The target was an Imm26 family immunity protein from Amycolatopsis sp. CA-230715.

Target sequence: MPGLVVLVPREIGVYNVARLSNDVSVEFYDLTVTEIRPVSEVEIREAIMLFKISVNKRALKSGSWPVVGKLPLTDEEKTVKDILFTQDSLSGKISKYIYDPVTKQSLESPATAEEVADLEAVAVWDPTHVEERLRDHYAGRRNKWVEHFRPK

Starting binder sequence: NNDLYDSSKKIRKIAEKIYDMYAEGKSVEELLEEIEFAKMRYGDNEKVVKFLEELQRKLREEGPRIIAIALVN

Predicted starting complex, target first:
């Protein structure tokens, strides 16, 4: 459900705020809360986005990521495409991957490692690995899954 | 049956990578980690994910020899 606002456990009693962006991706913000509470539109709009990725929906269905509200997508937000990359595990071939949330279709085109260096890889993250990624971010540690996904 | 063909092709690629790592002498922990990575990479394909979960389970319970048996094809 696009626009749902959820809390992502990082540490005991410490959460990051995230918001479902389109039918596939979730935005994770540099916005910490220490209790389960509603999060205002201003808090979300002023927050820096740390990353935007797809997550296994188990996190939402199980309740491990509590839903605390909804901030509906604007008309502009509904059209924002996901720009990602893929890399073949055997050949090393890199492609830019563009998902259009309006048409629900994707396009791939050949690309270089440099062209996709700042993009997320196409993946569906396990919720526990997302939680670990957030912990690593605030500890100043490199996250092993982010490193594993880097183009090479 | 395009879905079955596509899943089989992806499974073959993963299996080749895992077998190569096994043949190079990678540890069980390294093999399990690469499979976990693949589960995320192909996380929208239920058939591939189920195959990878079963491979992880067998690898944990039966050890790395299962790689040669399960992935020979």
């Amino acid at each position: 459900m696009p626009g749902l606002v959820v809390l992502v456990p990082r540490e005991i009693g410490v959460y990051n705020v995230a918001r479902l962006s389109n039918d596939v991706s979730v935005e994770f913000y540099d916005l910490t809360v220490t209790e389960i509470r509603p999060v205002s539109e201003v808090e979300i709009r002023e927050a820096i986005m740390l990353f935007k990725i797809s997550v296994n929906k188990r996190a939402l269905k199980s309740g491990s990521w509590p839903v605390v509200g909804k901030l509906p997508l604007t008309d502009e937000e509904k059209t924002v495409k996901d720009i990602l990359f893929t890399q073949d595990s055997l050949s090393g071939k890199i492609s830019k991957y563009i998902y259009d949330p309006v048409t629900k279709q994707s396009l791939e085109s050949p690309a270089t490692a440099e062209e996709v260096a700042d993009l997320e890889a196409v993946a569906v993250w396990d919720p526990t690995h997302v939680e670990e990624r957030l912990r690593d971010h605030y500890a100043g540690r490199r996250n092993k899954w982010v490193e594993h996904f880097r183009p090479k | 049956n395009n879905d079955l063909y596509d899943s089989s092709k992806k499974i073959r690629k993963i299996a080749e990578k895992i077998y190569d790592m096994y043949a190079e002498g990678k540890s069980v922990e390294e093999l399990l980690e690469e499979i976990e990575f693949a589960k995320m990479r192909y996380g929208d394909n239920e058939k591939v994910v189920k195959f990878l979960e079963e491979l992880q389970r067998k690898l944990r319970e039966e050890g790395p020899r299962i790689i040669a048996i399960a992935l020979v094809n």

All the structures and binding effects here were computed rather than measured, and they may be mistaken.

## Design 1: S8L

We begin in the binder's first helix, where S8 had no steady contact with the target. Predicted binding after S8L was about the same. The leucine found no partner either, and a larger hydrophobic side chain presumably had little to offer with no target surface to cover. The starting sequence remained the working design.

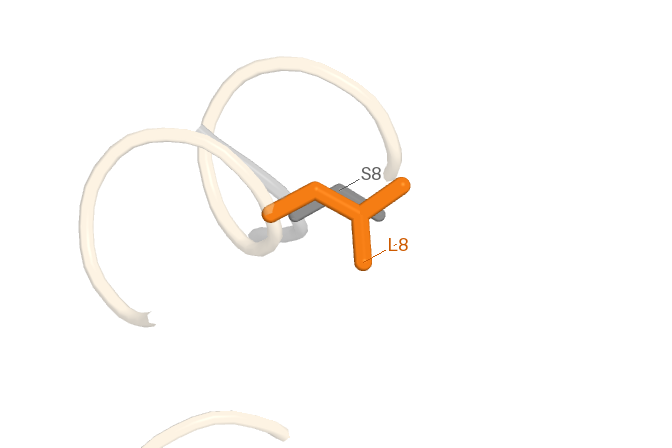
The S8L site, with no target residue near enough to draw; in the close-ups, the old side chain is gray, the new one orange and target residues blue. Only one of the repeated predictions is pictured each time, with dashes for its possible hydrogen bonds; a bond that most other predictions lack is treated as absent in the text.

## Design 2: E34K

Over in the second helix, the binder's E34 made a hydrogen bond to the target's H148, and E34K reversed its charge. This binder was predicted to bind about as strongly as the working design. The lysine made no lasting contact, and a salt bridge between the binder's K13 and the target's D88 also disappeared. Neither interaction, it seems, contributed much. The mutation was not kept.

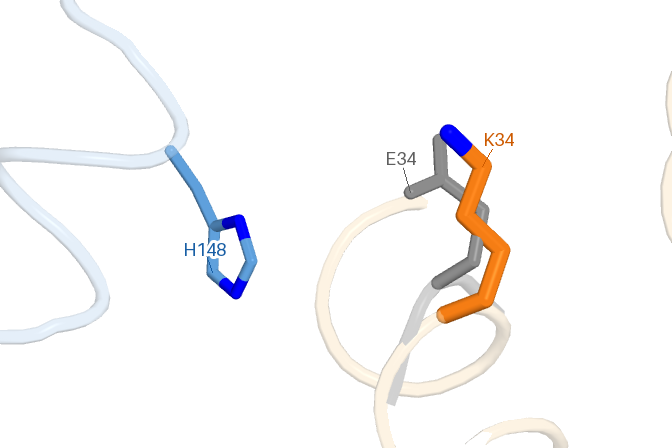
E34K, shown with the target's H148.

## Design 3: R41K

Further along that helix, the binder's R41 donated a hydrogen bond to the backbone of the target's Q87. The mutation R41K made the binder engage the target better, according to the prediction. Lysine kept both the positive charge and that hydrogen bond, so the contacts alone did not explain the gain. Perhaps its compact amino group fitted more easily than arginine's broad guanidinium. K41 became part of the working design.

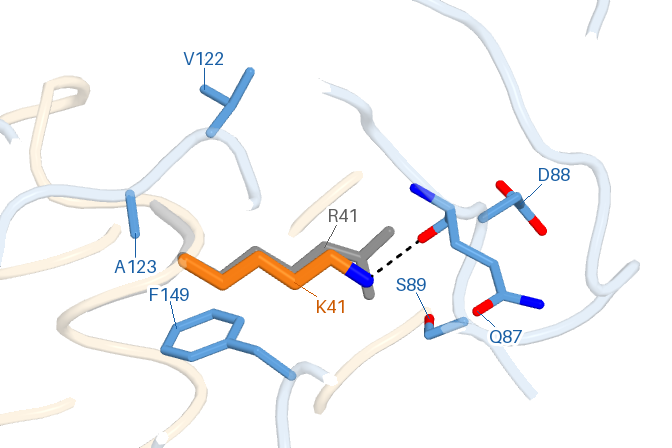
R41K among the target's Q87, D88, S89, V122, A123 and F149.

## Design 4: E16I

Back in the first helix, the binder's E16 rested against the target's L90. With E16I, the modelled binding was weaker. Isoleucine still touched L90, and you might have expected two hydrophobic side chains to suit each other. The contacts gave no clear reason for the loss, and the working design kept its glutamate.

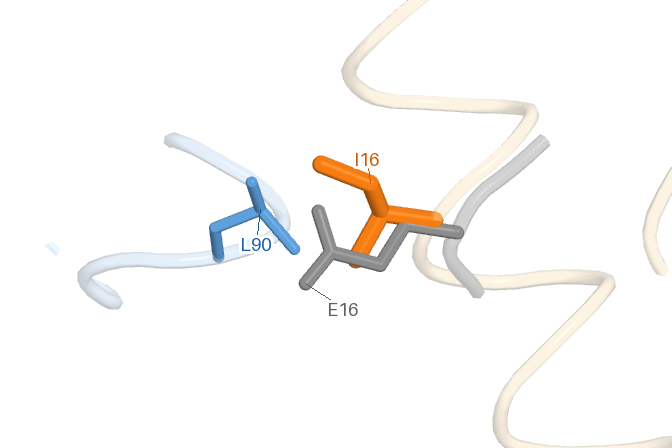
E16I beside the target's L90.

## Design 5: F37S

The binder's F37, in the second helix, lay against the target's aromatic residues W145, H148 and F149. F37S exchanged its ring for a small polar group, and this binder was computed to bind more weakly than the working design. Serine stayed in touch with the same residues and even formed a hydrogen bond to H148. That probably could not make up for the broad surface a phenyl ring buries among other rings. F37 stayed.

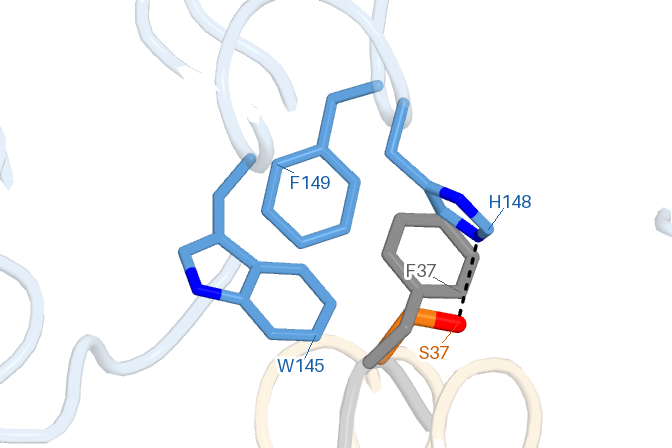
F37S with the target's W145, H148 and F149.

## Design 6: E36S

Its neighbor in the binder, E36, had mixed surroundings. It hydrogen-bonded to the target's H129 and leaned on H129 and W145, but it also sat near the like charge of D126. In the model, E36S made the binder hold the target less well.

Serine removed the charge conflict but reached only W145. Elsewhere, the binder's Y42 gained a hydrogen bond to the target's S89, while K13 lost its salt bridge and E16 lost touch with L90. A likely reading is that glutamate's hold on H129 was worth more than the repulsion cost. We stayed with E36.

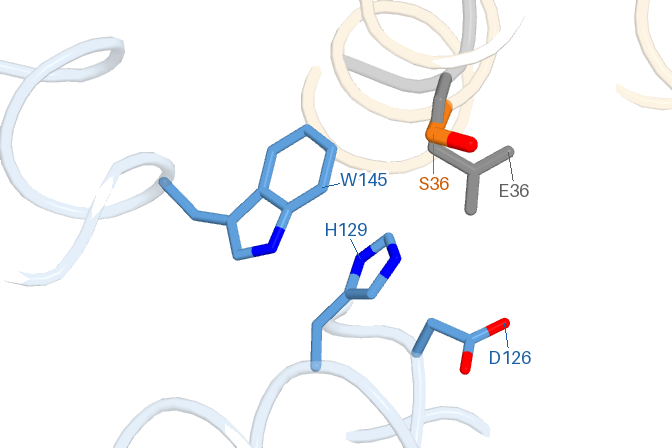
E36S with the target's D126, H129 and W145.

## Design 7: E33N

One helical turn earlier, the binder's E33 formed a salt bridge with the target's K144 and lay against W145. Binding after E33N was predicted to be essentially unchanged. Asparagine replaced the salt bridge with a hydrogen bond to K144 and still touched W145, although the binder's E16 slipped away from L90. This suggested that the position did not need a negative charge. The working design was left as it was.

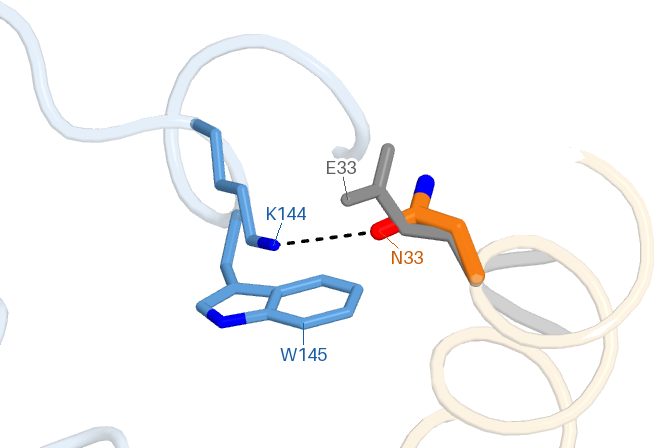
E33N next to the target's K144 and W145.

## Design 8: M40H

The binder's M40, also in the second helix, nestled among the target's V124, W125, H129, W145 and F149, and its backbone hydrogen-bonded to the backbone of V124. Carrying M40H, the binder was predicted to bind far more weakly than the working design.

The model could no longer place it on the target with confidence, so there were no reliable new contacts to read. Methionine is flexible and nonpolar, and a rigid, polar imidazole plausibly could not settle into the same largely hydrophobic pocket. M40 was retained.

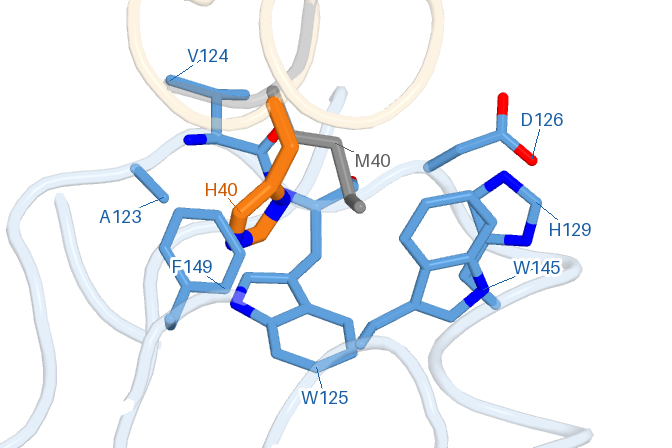
M40H, laid onto the earlier design's pose, with the target's A123, V124, W125, D126, H129, W145 and F149.

## Design 9: E36W

Now we return to the binder's E36, with its hydrogen bond to the target's H129, its contact with W145 and its proximity to D126. E36W put a large aromatic group there, which made the binder's predicted grip on the target worse.

Tryptophan lay against D126, H129 and W145, but without the hydrogen bond. The binder's Y42 again bonded to the target's S89, while E16 lost L90, E34 lost its bond to H148 and F37 lost W145. The bulky ring may have displaced its neighbors. Since both a small and a large replacement had given up the bond to H129 and fared worse, that bond looked valuable, and E36 stayed.

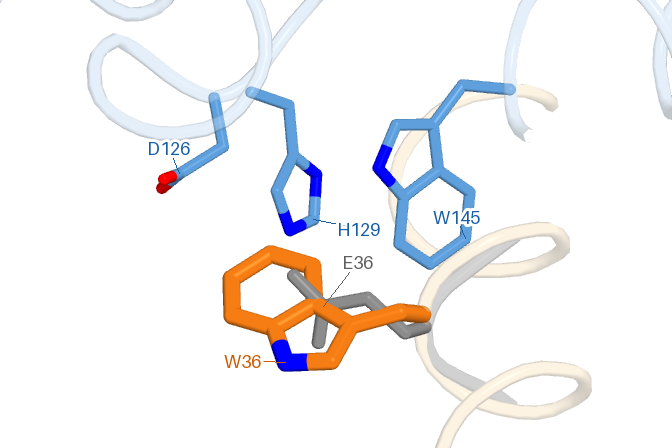
E36W with the target's D126, H129 and W145.

## Design 10: M40Q

Glutamine is close to methionine in length and flexibility. M40Q placed it where the binder's M40 filled the pocket formed by the target's V124, W125, H129, W145 and F149. Computed binding after this mutation was much weaker, and once again no trustworthy bound arrangement emerged. Flexibility alone was apparently not enough. Histidine and glutamine both bring polar groups that are costly to bury, which pointed to a need for a nonpolar side chain. The methionine remained.

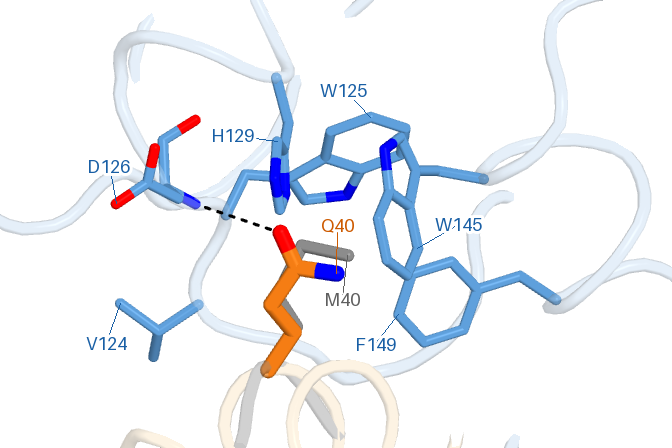
M40Q with the target's V124, W125, D126, H129, W145 and F149.

## Design 11: E33P

E33P introduced proline into the binder's second helix, where E33 paired with the target's K144 and touched W145. This binder was expected to bind far more weakly than the working design. Proline only grazed W145 and no longer engaged K144. Because asparagine had been tolerated, the missing charge was an unlikely explanation. More probably, proline, which lacks a backbone amide hydrogen, disturbed the helix that carried most of the interface. The mutation was discarded.

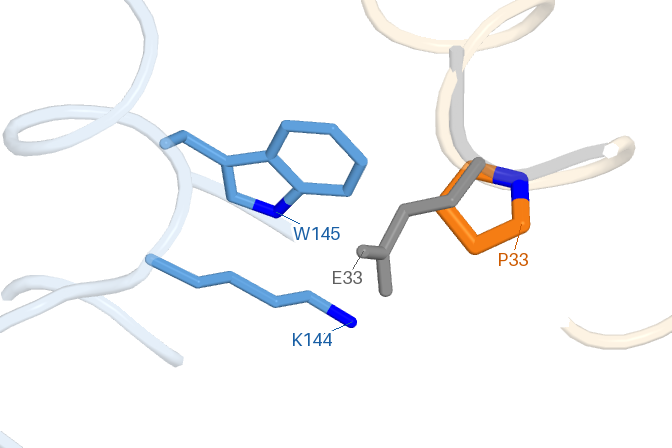
E33P near the target's K144 and W145.

## Design 12: K41L

The binder's K41 hydrogen-bonded to the backbone of the target's Q87. By prediction, K41L made the binder attach less well. Leucine made contact with the target's F149 instead, and the binder's E16 lost touch with L90. Arginine and lysine could both donate a hydrogen bond to Q87, whereas leucine could not, and the new hydrophobic contact was seemingly a poor trade. K41 was kept.

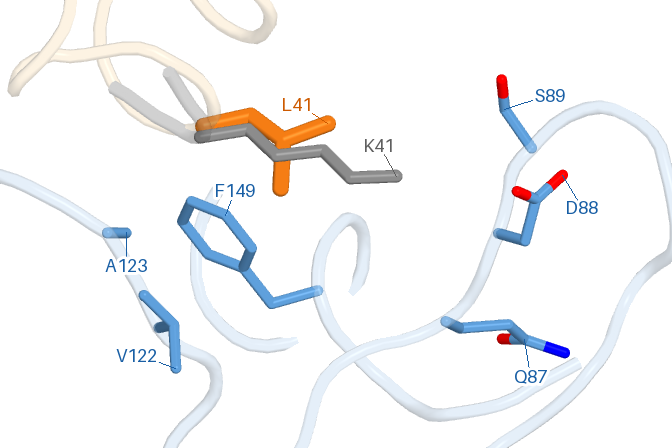
K41L among the target's Q87, D88, S89, V122, A123 and F149.

## Design 13: F37L

F37L kept the binder's position 37 hydrophobic but removed the ring that lay against the target's W145, H148 and F149. Predicted binding after this mutation was weaker. Leucine touched the same residues, while the binder's K41 picked up a contact with F149 and E34 lost its hydrogen bond to H148. Taken together with the serine result, this suggested that the site preferred a large, flat aromatic face over hydrophobicity alone. The working design kept F37.

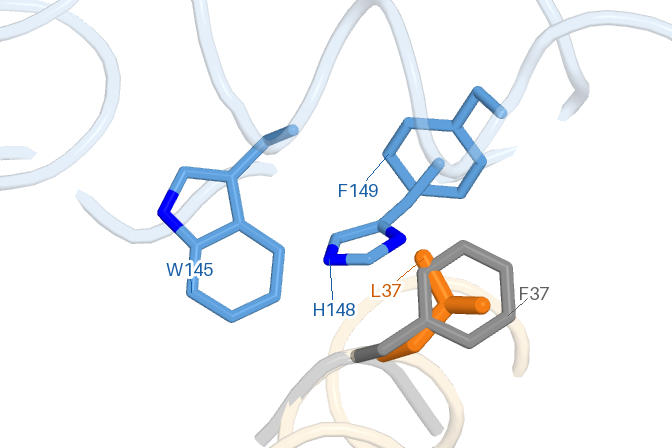
F37L with the target's W145, H148 and F149.

## Design 14: D44F

In the loop after the second helix, the binder's D44 only brushed the target's V124. With D44F, the binder was predicted to bind more strongly than the working design. Phenylalanine spread across the target's V24, S54, V122 and V124, although the binder's E16 lost its contact with L90. The ring probably covered a valine-rich patch that a short, charged aspartate could not use. F44 joined K41 in the working design.

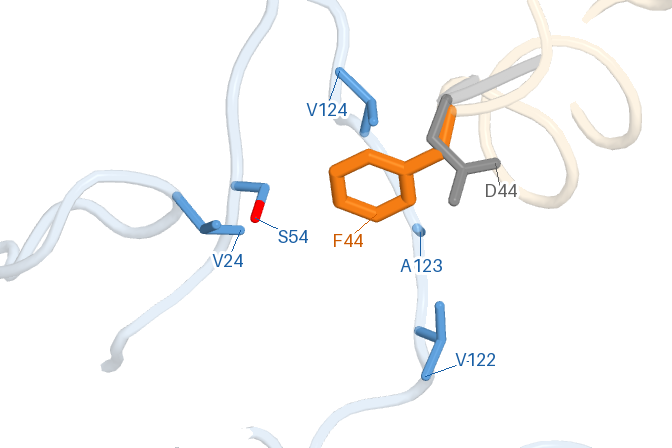
D44F with the target's V24, S54, V122, A123 and V124.

## Design 15: E33F

The binder's E33 still held its salt bridge to the target's K144 and rested on K144 and W145. E33F made the binder engage the target better in the model. Phenylalanine gave up the salt bridge, kept contact with K144 and W145, and also reached H148.

An aromatic ring can lie along a lysine's hydrocarbon stem and against neighboring rings, which likely explained the gain. That fitted the earlier variants, which suggested that the charge was dispensable so long as the helix was preserved. F33 was carried forward.

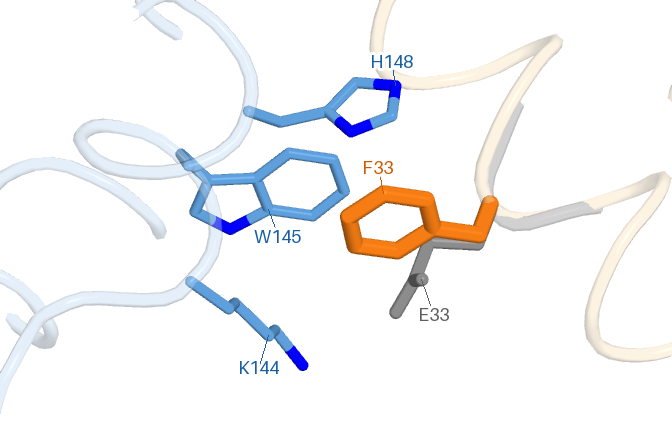
E33F with the target's K144, W145 and H148.

## Design 16: K17H

The binder's K17, in the first helix, had no persistent contact with the target. Binding after K17H was computed to be about the same. Histidine made no steady contact either, so the target presumably sensed little of the change. The working design retained K17.

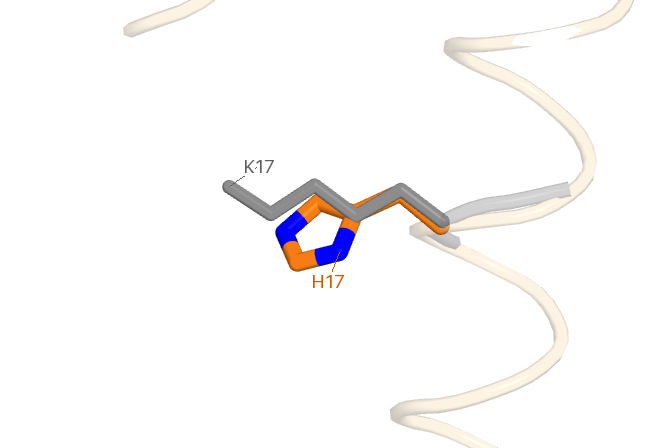
The K17H site, with no target residue near enough to draw.

## What this target wants

The best design overall combined R41K, D44F and E33F. It was predicted to bind far better than the starting binder, with a confidently modelled interface.

Final binder sequence: NNDLYDSSKKIRKIAEKIYDMYAEGKSVEELLFEIEFAKMKYGFNEKVVKFLEELQRKLREEGPRIIAIALVN

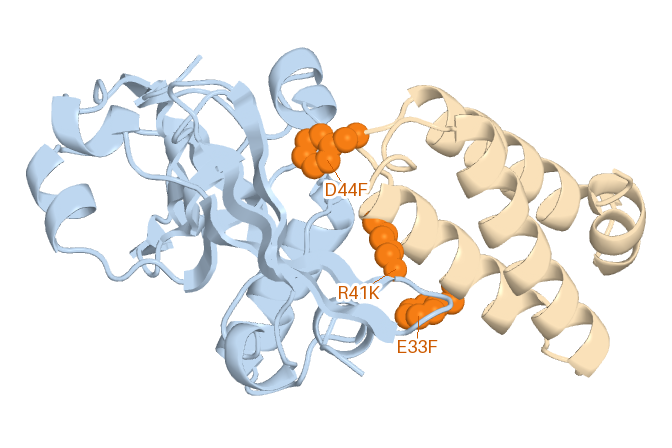
The whole final complex, with the target pale blue, the binder pale orange and the side chains that differ from the start as orange spheres.

The predictions favored an interface carried by the binder's second helix and the loop after it. At its center, they favored methionine at position 40, enclosed by the target's V124, W125, H129, W145 and F149. Around it, they favored phenylalanine at 37 against W145, H148 and F149, at 33 against K144, W145 and H148, and at 44 against V24, V122 and V124. The preferred polar residues were glutamate at 36, bonded to the target's H129, and lysine at 41, bonded to the backbone of Q87.

The changes tried at binder positions 8, 17 and 34 mattered little. The predictions argued most strongly against polar replacements at 40 and proline at 33. They also disfavored smaller, nonaromatic side chains at 37, isoleucine at 16, and giving up the hydrogen bonds at 36 or 41, even in exchange for a new hydrophobic contact.